Substitutions in a nanobody designed against elongation factor 1-beta

The target was elongation factor 1-beta from a Candidatus Woesearchaeota archaeon.

Target sequence: MAGIIITFKVVLESPEVDFEAVKDKVISAIEGYDCDIGNATIEEVAYGIKAIKIIFLMDEKKGGTENLEEKLKEIEGVSSVEVLDVRRAVG

Starting nanobody, numbered sequentially along the chain: EVQLVESGGGLVQAGGSLRLSCAASGFTLRGNFVYWYRQAPGKEREWVAAIGSKDRTLYADSVKGRFTISRDNSKNTVYLQMNSLKPEDTAVYYCNVYQFLPDGNMAEYWGQGTQVTVSS

The two are predicted to dock like this:
Amino acid sequence: MAGIIITFKVVLESPEVDFEAVKDKVISAIEGYDCDIGNATIEEVAYGIKAIKIIFLMDEKKGGTENLEEKLKEIEGVSSVEVLDVRRAVG
Amino acid sequence: EVQLVESGGGLVQAGGSLRLSCAASGFTLRGNFVYWYRQAPGKEREWVAAIGSKDRTLYADSVKGRFTISRDNSKNTVYLQMNSLKPEDTAVYYCNVYQFLPDGNMAEYWGQGTQVTVSS
């Protein structure tokens, strides 16, 4: 059983979205999924539109990230969730 | 210069214990992901344990209950406590660190390894 390192890009809906409030909800949802968040950064992907880039450690026994992705998409202010990277343990 | 140095390996009889250390220089281990791997002669490298940035721990099934990974940020060091050692635990043990960068990327580092030999 291995730990996997996952990077999400969570794109916010509009410039009016309170990005700190959404970031806090996204972090809480990932931590509530029994994950260890290593890093969370905010970037602008278009004029006024921000994304949250989150790197976290997840137990491979949790399966894929699909349930977590859907949970994040339900957060008010979230437009999309992209999986940018998945690093599985070798061996 | 960034370095990871493993230590604490050696020869031990089956049933014994060893504590491995992974000491970092050139960067801090606080808040980073750290893995232990091992590689026996003629075999592929296999994952052993991981510790997350908030000290959540994960273990391979073959070592669960016998090995404990931990971090001491004051010494910039991660440990692998290995109890109830078996001859099949004989391997070179490597630490592997993912350092989080301000731009949202990761840097990956490997140590040179420390030999653990478990005699029957």
């Amino acid at each position: 059983m291995a730990g996997i390192i996952i990077t999400f890009k969570v794109v916010l809906e509009s410039p009016e979205v309170d990005f700190e409030a959404v970031k806090d909800k996204v972090i809480s949802a990932i931590e509530g999924y029994d994950c260890d968040i290593g890093n969370a950064t905010i970037e602008e992907v278009a004029y006024g539109i921000k994304a949250i880039k989150i790197i976290f450690l997840m137990d491979e026994k949790k399966g894929g990230t699909e349930n977590l992705e859907e949970k994040l998409k339900e957060i008010e202010g979230v437009s999309s969730v992209e999986v940018l990277d998945v690093r599985r343990a070798v061996g | 210069e960034v370095q990871l140095v493993e230590s604490g390996g050696g020869l031990v009889q089956a049933g014994g214990s060893l504590r491995l250390s992974c000491a970092a220089s050139g960067f801090t281990l606080r808040g980073n992901f750290v893995y232990w791997y091992r590689q026996a002669p003629g075999k592929e490298r296999e994952w052993v344990a991981a510790i997350g940035s908030k000290d959540r721990t994960l273990y391979a099934d073959s070592v669960k209950g016998r090995f404990t990974i931990s971090r001491d940020n004051s010494k910039n060091t991660v440990y692998l406590q290995m109890n109830s050692l078996k001859p099949e635990d004989t391997a070179v043990y490597y630490c592997n660190v993912y350092q989080f960068l301000p731009d949202g990327n990761m840097a990956e580092y490997w140590g040179q390894g420390t030999q653990v030999t478990v005699s029957s």

All structures and outcomes here were computed, and no affinity was measured.

1. Tyr98Asp, in the binder's CDR3, was predicted to weaken binding severely. The tyrosine had packed against target Ile5, and the mutant could not be placed on the target with confidence. A short, charged carboxylate was probably a poor replacement for a ring covering a hydrophobic strand residue.

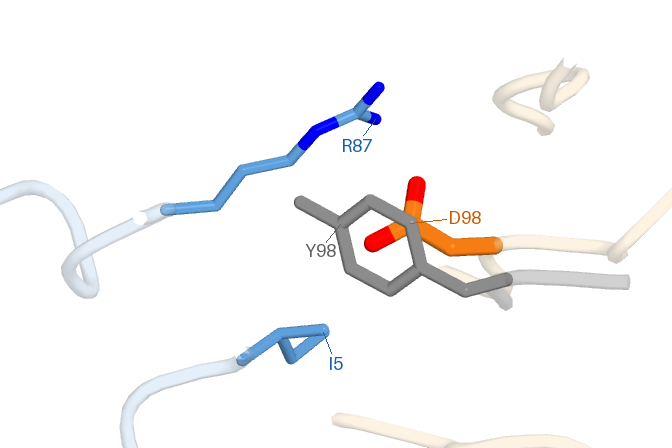
Tyr98Asp overlaid on the earlier pose near target Ile5 and Arg87, with the old side chain gray, the new one orange and target residues blue. Each close-up shows one of several predicted models, with close polar atoms joined by dashes; the description keeps to bonds found in a majority of the models.

2. On this prediction, Leu58Asp in CDR2 would make binding much weaker. Leucine had rested against target Leu57 and Asp59, whereas the mutant had no reliable docking. Aspartate would have removed a nonpolar contact and brought negative charge toward the target's own carboxylate, and either could account for the loss.

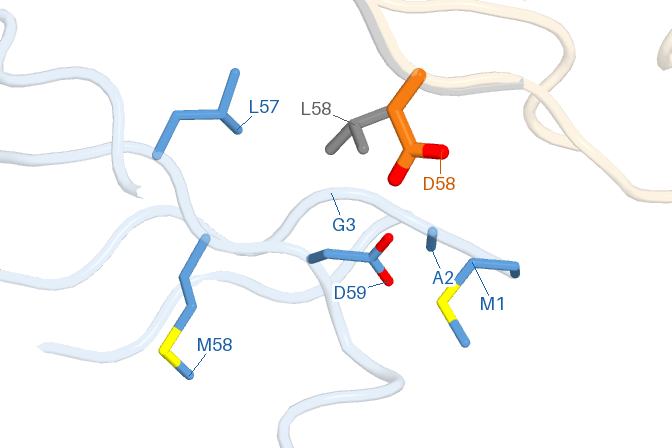
Leu58Asp overlaid on the earlier pose, with target Leu57, Met58 and Asp59.

3. Tyr35Phe, in CDR1, appeared to improve predicted binding. The ring gave up its hydrogen bond to the backbone of target Gly3, but stayed against target Ile5 and Leu57 and also reached Ala89. In such nonpolar surroundings, the hydroxyl may not have repaid the cost of shedding its water. This mutant became the running best.

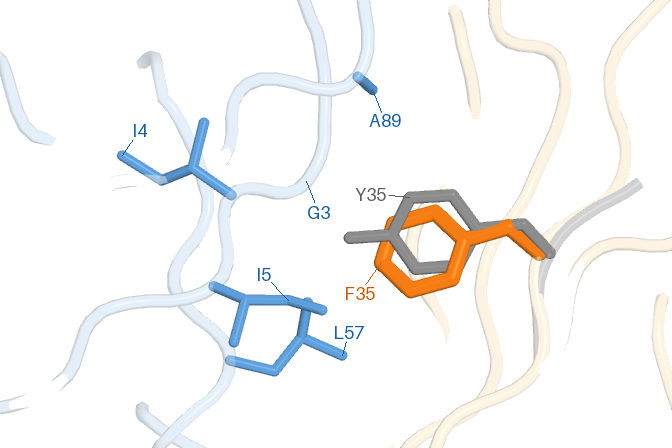
Tyr35Phe with target Gly3, Ile5, Leu57 and Ala89.

4. Phe33Ala in CDR1, together with Leu58Phe, greatly weakened modelled binding. Binder Phe33 had lain across target Ile5, Gly38, Phe56 and Leu57, and binder Leu58 against target Leu57 and Asp59. No dependable complex emerged for the mutant. Alanine could have left a cavity and phenylalanine could have crowded its site, but the two effects could not be separated.

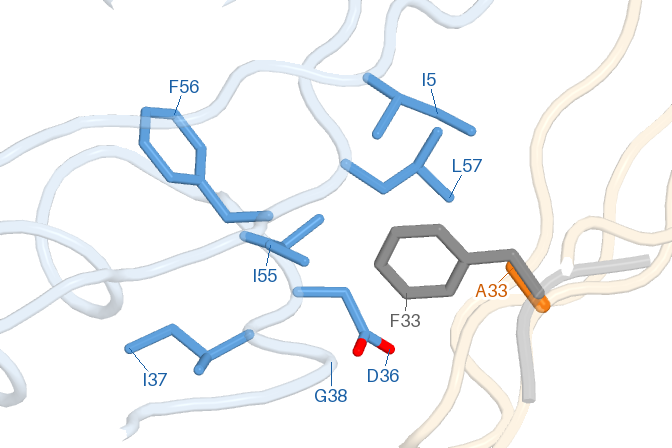
Phe33Ala overlaid on the earlier pose, with target Ile5, Gly38, Phe56 and Leu57.

5. By the calculation, Ser53Asn in CDR2, with Tyr98Ile, would make binding weaker. Asparagine kept the bonds involving its own backbone and target Asp36, and the backbone of target Ile37, but lost serine's additional hydrogen bond to Asp36. Isoleucine still touched target Ile5. Nearby, binder Met106 left target Ile5 and Arg87, and binder Arg56 lost its backbone bond to target Asp36. New contacts, including a backbone bond from binder Leu101 to target Asn39, evidently did not compensate. Either substitution could have been responsible.

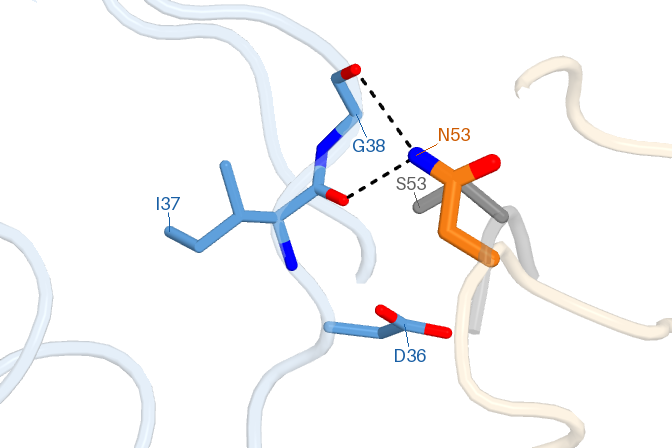
Ser53Asn with target Asp36, Ile37 and Gly38.

6. Gly52Glu in CDR2, combined with Asp103Ser in CDR3, appeared to impair predicted binding badly. The glycine had only grazed target Asp36 and Leu57, and the aspartate had only grazed target Lys53, yet the mutant's placement became uncertain. Glutamate may have forced bulk and like charge against target Asp36, although a lost attraction to target Lys53 could also have contributed.

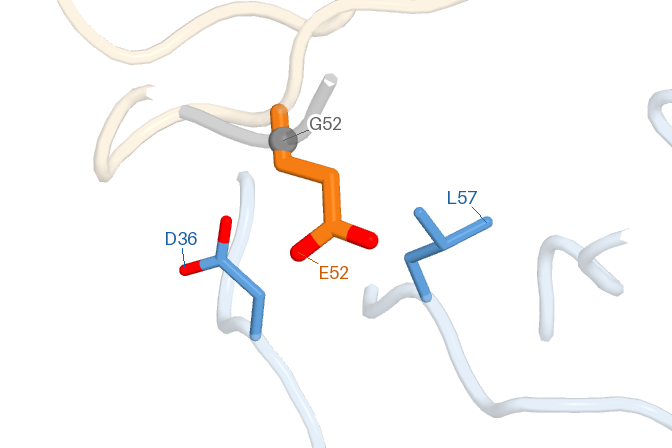
Gly52Glu with target Asp36 and Leu57.

7. Phe33Tyr was predicted to weaken binding sharply. The ring still covered target Ile5, Gly38, Phe56 and Leu57, and the new hydroxyl came within hydrogen-bonding reach of the backbone at target Asp36, Gly38 and Leu57. Binder Met106 lost target Arg87, but that seemed too little to explain so large a drop. Possibly the hydroxyl was wedged against strand backbone whose bonding needs were already met.

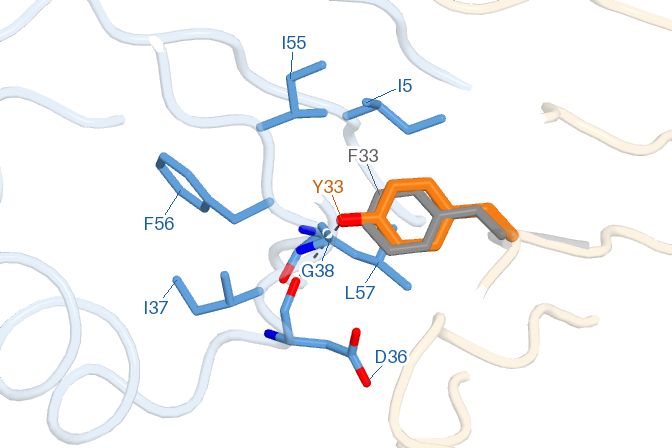
Phe33Tyr with target Ile5, Asp36, Gly38, Phe56 and Leu57.

8. On this prediction, Met106Gln in CDR3 would make binding about the same. Methionine had touched target Ile5, Ile55 and Arg87, while glutamine kept only Ile55. The hydrogen bonds from binder Gly104 and Asn105 to target Lys53 also disappeared, and binder Phe33 gained target Ile37. This end of CDR3 seemed tolerant of change. The running best was kept.

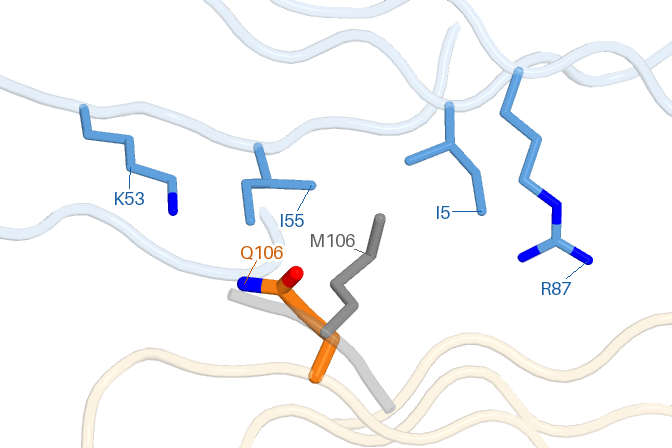
Met106Gln with target Ile5, Lys53, Ile55 and Arg87.

9. Asp55Gly, in CDR2, appeared to have little effect on computed binding. The aspartate had hardly met target Asp36, whereas glycine bonded to it through the backbone. Meanwhile binder Ser53 lost its side-chain bonds to target Asp36 and Ile37. The loop seemed to have traded one set of hydrogen bonds for another, and the substitution was not carried forward.

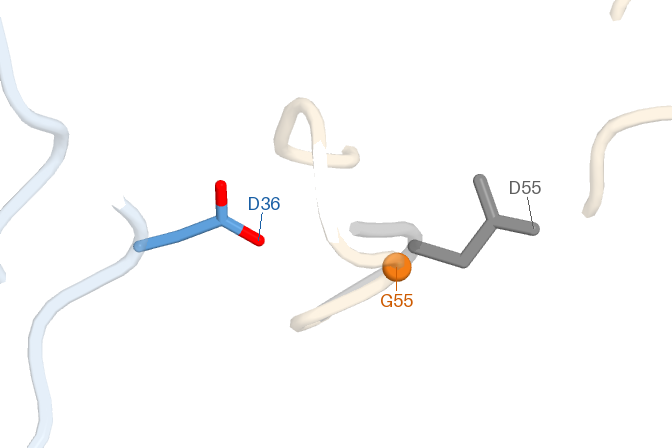
Asp55Gly with target Asp36.

10. Phe35Tyr, paired with Arg56Asn in CDR2, weakened modelled binding. The restored tyrosine bonded to the backbone of target Gly3 and kept Ile5, but left Leu57 and Ala89. Arginine had made a salt bridge with target Asp34 and hydrogen bonds involving Asp34 and Asp36; asparagine merely rested against Asp36. Binder Lys54 also lost its backbone bond to that target residue. Removing a positive charge from this acidic patch was a plausible cause, though the tyrosine may have shared the blame.

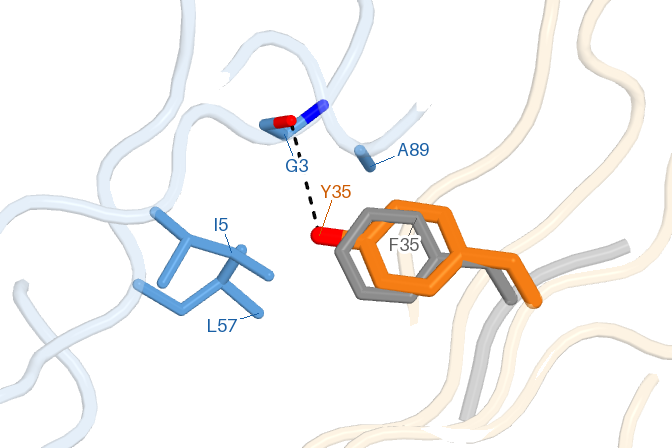
Phe35Tyr with target Gly3, Ile5, Leu57 and Ala89.

11. According to the model, Leu58Tyr would make binding far weaker. Tyrosine retained target Leu57 but not Asp59. Binder Arg56 came away from target Asp36, and binder Gly104 lost its backbone bond to target Lys53. Losses in both CDR2 and CDR3 suggested that the larger ring had disturbed the seating of the whole nanobody.

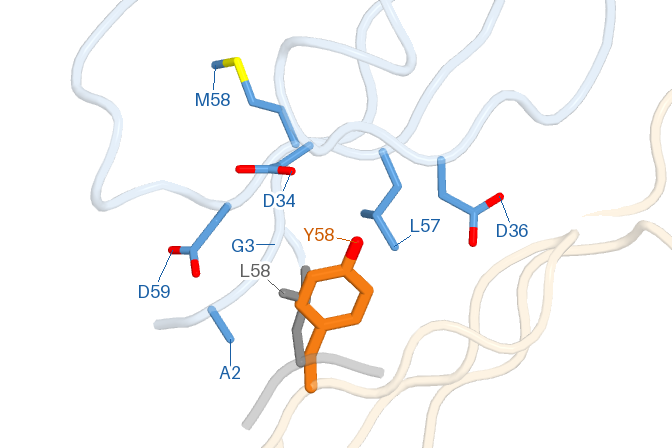
Leu58Tyr with target Asp34, Asp36, Leu57 and Asp59.

12. Ser53Arg appeared to impair predicted binding. Arginine kept the backbone bond to target Asp36, but replaced serine's other bonds with packing along target Ile37 and Gly38 and a bond to the Gly38 backbone. It formed no salt bridge, and binder Arg56 lost its backbone bond to target Asp36. As with asparagine here, a larger side chain may have unsettled the loop.

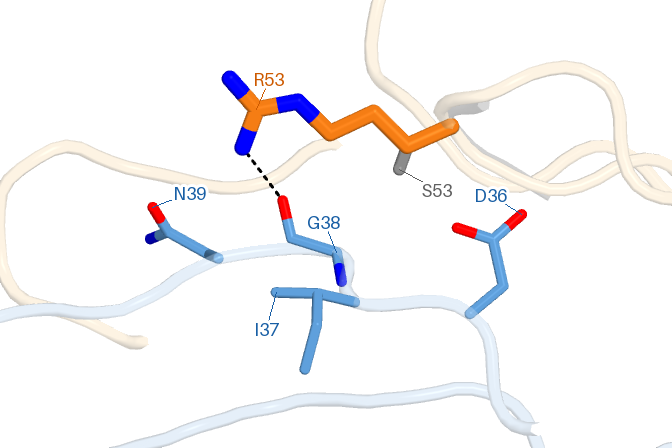
Ser53Arg with target Asp36, Ile37 and Gly38.

13. Arg56Lys was predicted to strengthen binding. Lysine preserved the salt bridge to target Asp34, the packing against Asp34 and Asp36, and the backbone bond to Asp36, giving up only the bond to the Asp34 backbone. Binder Ser53 lost its side-chain hydrogen bonds, while binder Phe33 gained target Ile37. That last contact had also turned up in mutants that did no better, so the contacts did not really explain the gain. The slimmer cation may simply have fitted more easily. This mutant, carrying Tyr35Phe and Arg56Lys, became the running best.

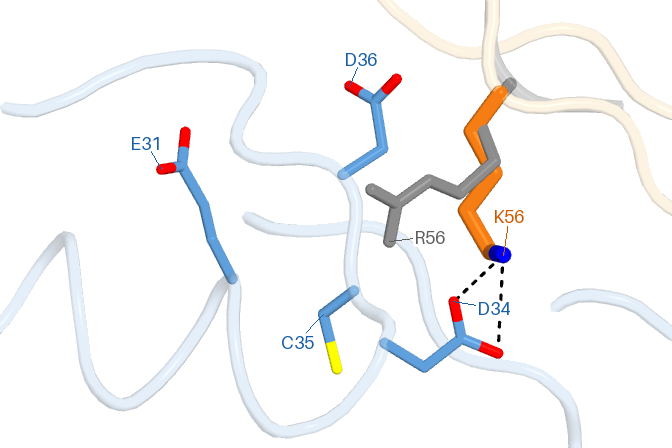
Arg56Lys with target Glu31, Asp34 and Asp36.

14. On this prediction, Leu58Asn would make binding much weaker. Asparagine abandoned target Leu57 and Asp59 and only brushed Met1. Binder Lys54 and Lys56 lost their backbone bonds to target Asp36, and Lys56 no longer packed against target Asp34. Because asparagine is neutral and close to leucine in size, charge and bulk alone could not explain this position's sensitivity. It seemed to need both leucine's shape and its hydrophobicity.

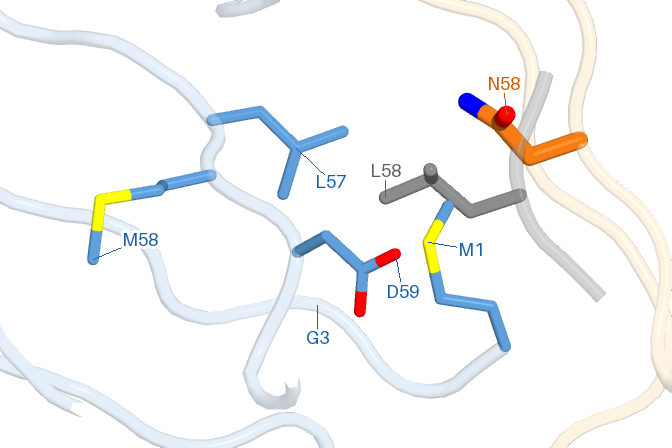
Leu58Asn with target Met1, Leu57 and Asp59.

15. Phe35Tyr with Asp55Gly appeared to have no appreciable effect on modelled binding. Tyrosine regained the bond to the target Gly3 backbone and kept Ile5 and Leu57, though not Ala89. Glycine again made a backbone bond to target Asp36. Binder Lys54 also packed against that aspartate, and framework Tyr37 bonded to the backbone of target Val90. The advantage of phenylalanine thus seemed to depend on context, or was offset here by the glycine. Neither substitution was retained.

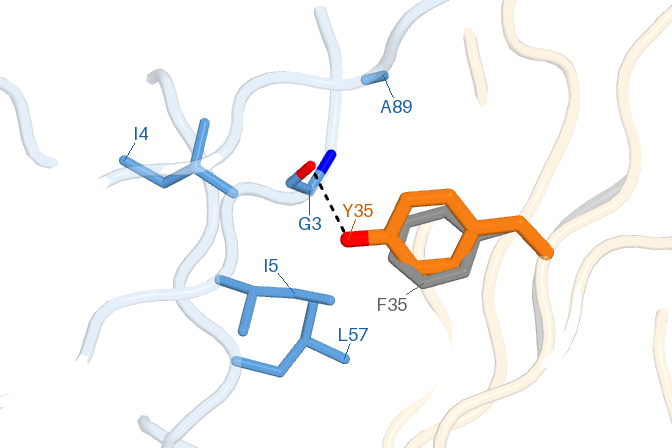
Phe35Tyr with target Gly3, Ile5, Leu57 and Ala89.

16. Gly52Ser weakened predicted binding drastically. Where glycine had made only glancing contact, serine packed against target Asp36 and hydrogen-bonded to it. However, binder Ser53 and Lys54 both lost their backbone bonds to that aspartate, and binder Phe33 lost target Ile37. Fresh contacts from binder Ser53 to target Ile37 and binder Tyr98 to target Arg87 did not rescue it. Even a small side chain seemed to keep CDR2 from settling around target Asp36, consistent with the earlier glutamate mutant.

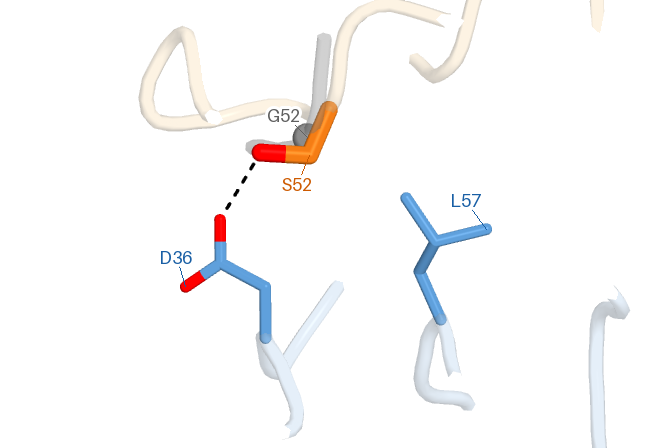
Gly52Ser with target Asp36 and Leu57.

17. By the calculation, Ser53Ala with Tyr59His, both in CDR2, would make binding stronger. In the running best, serine had bonded to target Asp36 only through its backbone, and alanine did the same. Neither tyrosine nor histidine at binder position 59 had a lasting target contact. Dropping an unused hydroxyl may have helped, but the contacts offered no clear explanation and neither substitution was tested alone. Both entered the running best.

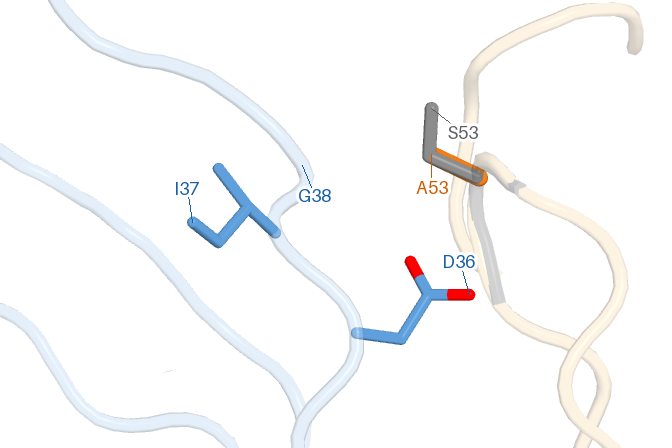
Ser53Ala with target Asp36, Ile37 and Gly38.

18. Lys54Arg, in CDR2, appeared to make essentially no difference to predicted binding. Arginine kept the salt bridge to Glu31 on the target's helix and the backbone bond to target Asp36, losing only the packing against Asp36. Either cation seemed adequate, and lysine stayed.

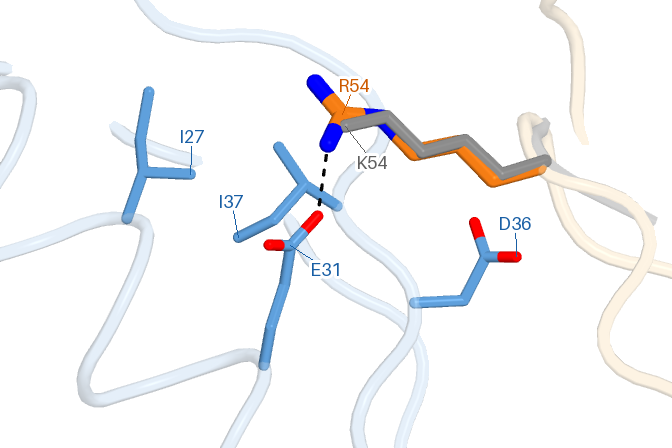
Lys54Arg with target Glu31, Asp36 and Ile37.

The best design overall carried Tyr35Phe, Ser53Ala, Arg56Lys and Tyr59His. It was predicted to bind far better than the starting nanobody, with a confidently modelled interface.

Final sequence: EVQLVESGGGLVQAGGSLRLSCAASGFTLRGNFVFWYRQAPGKEREWVAAIGAKDKTLHADSVKGRFTISRDNSKNTVYLQMNSLKPEDTAVYYCNVYQFLPDGNMAEYWGQGTQVTVSS

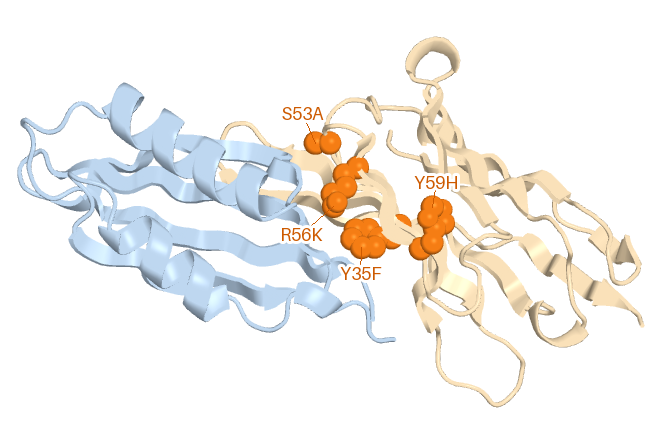
The final complex, with the target pale blue, the binder pale orange and side chains that differ from the start as orange spheres.

Taken together, the predictions favored closely fitted nonpolar side chains over the target's strands around Ile5 and Leu57. In the binder, that meant phenylalanine at 33, leucine at 58, tyrosine at 98 and, less strictly, phenylalanine at 35. Binder Phe100 against target Ile55, framework Trp47 against target Met1, Ala2 and Ala89, and a salt bridge from framework Asp61 to target Lys61 completed the interface but were never varied. Binder position 106 accepted glutamine as well as methionine.

At the target's acidic edge, the predictions favored a compact CDR2 presenting its backbone to target Asp36. That called for glycine at binder position 52, a small residue at 53, lysine or arginine at 54 for target Glu31, and a cation at 56, preferably lysine, for target Asp34. They disfavored any side chain tried at binder position 52, bulk at 53, polar or aromatic replacements at 58, aspartate at 98 and a hydroxyl on the ring at 33. A new hydrogen bond was no guarantee of better predicted binding, particularly when it came at the expense of the backbone bonds to target Asp36.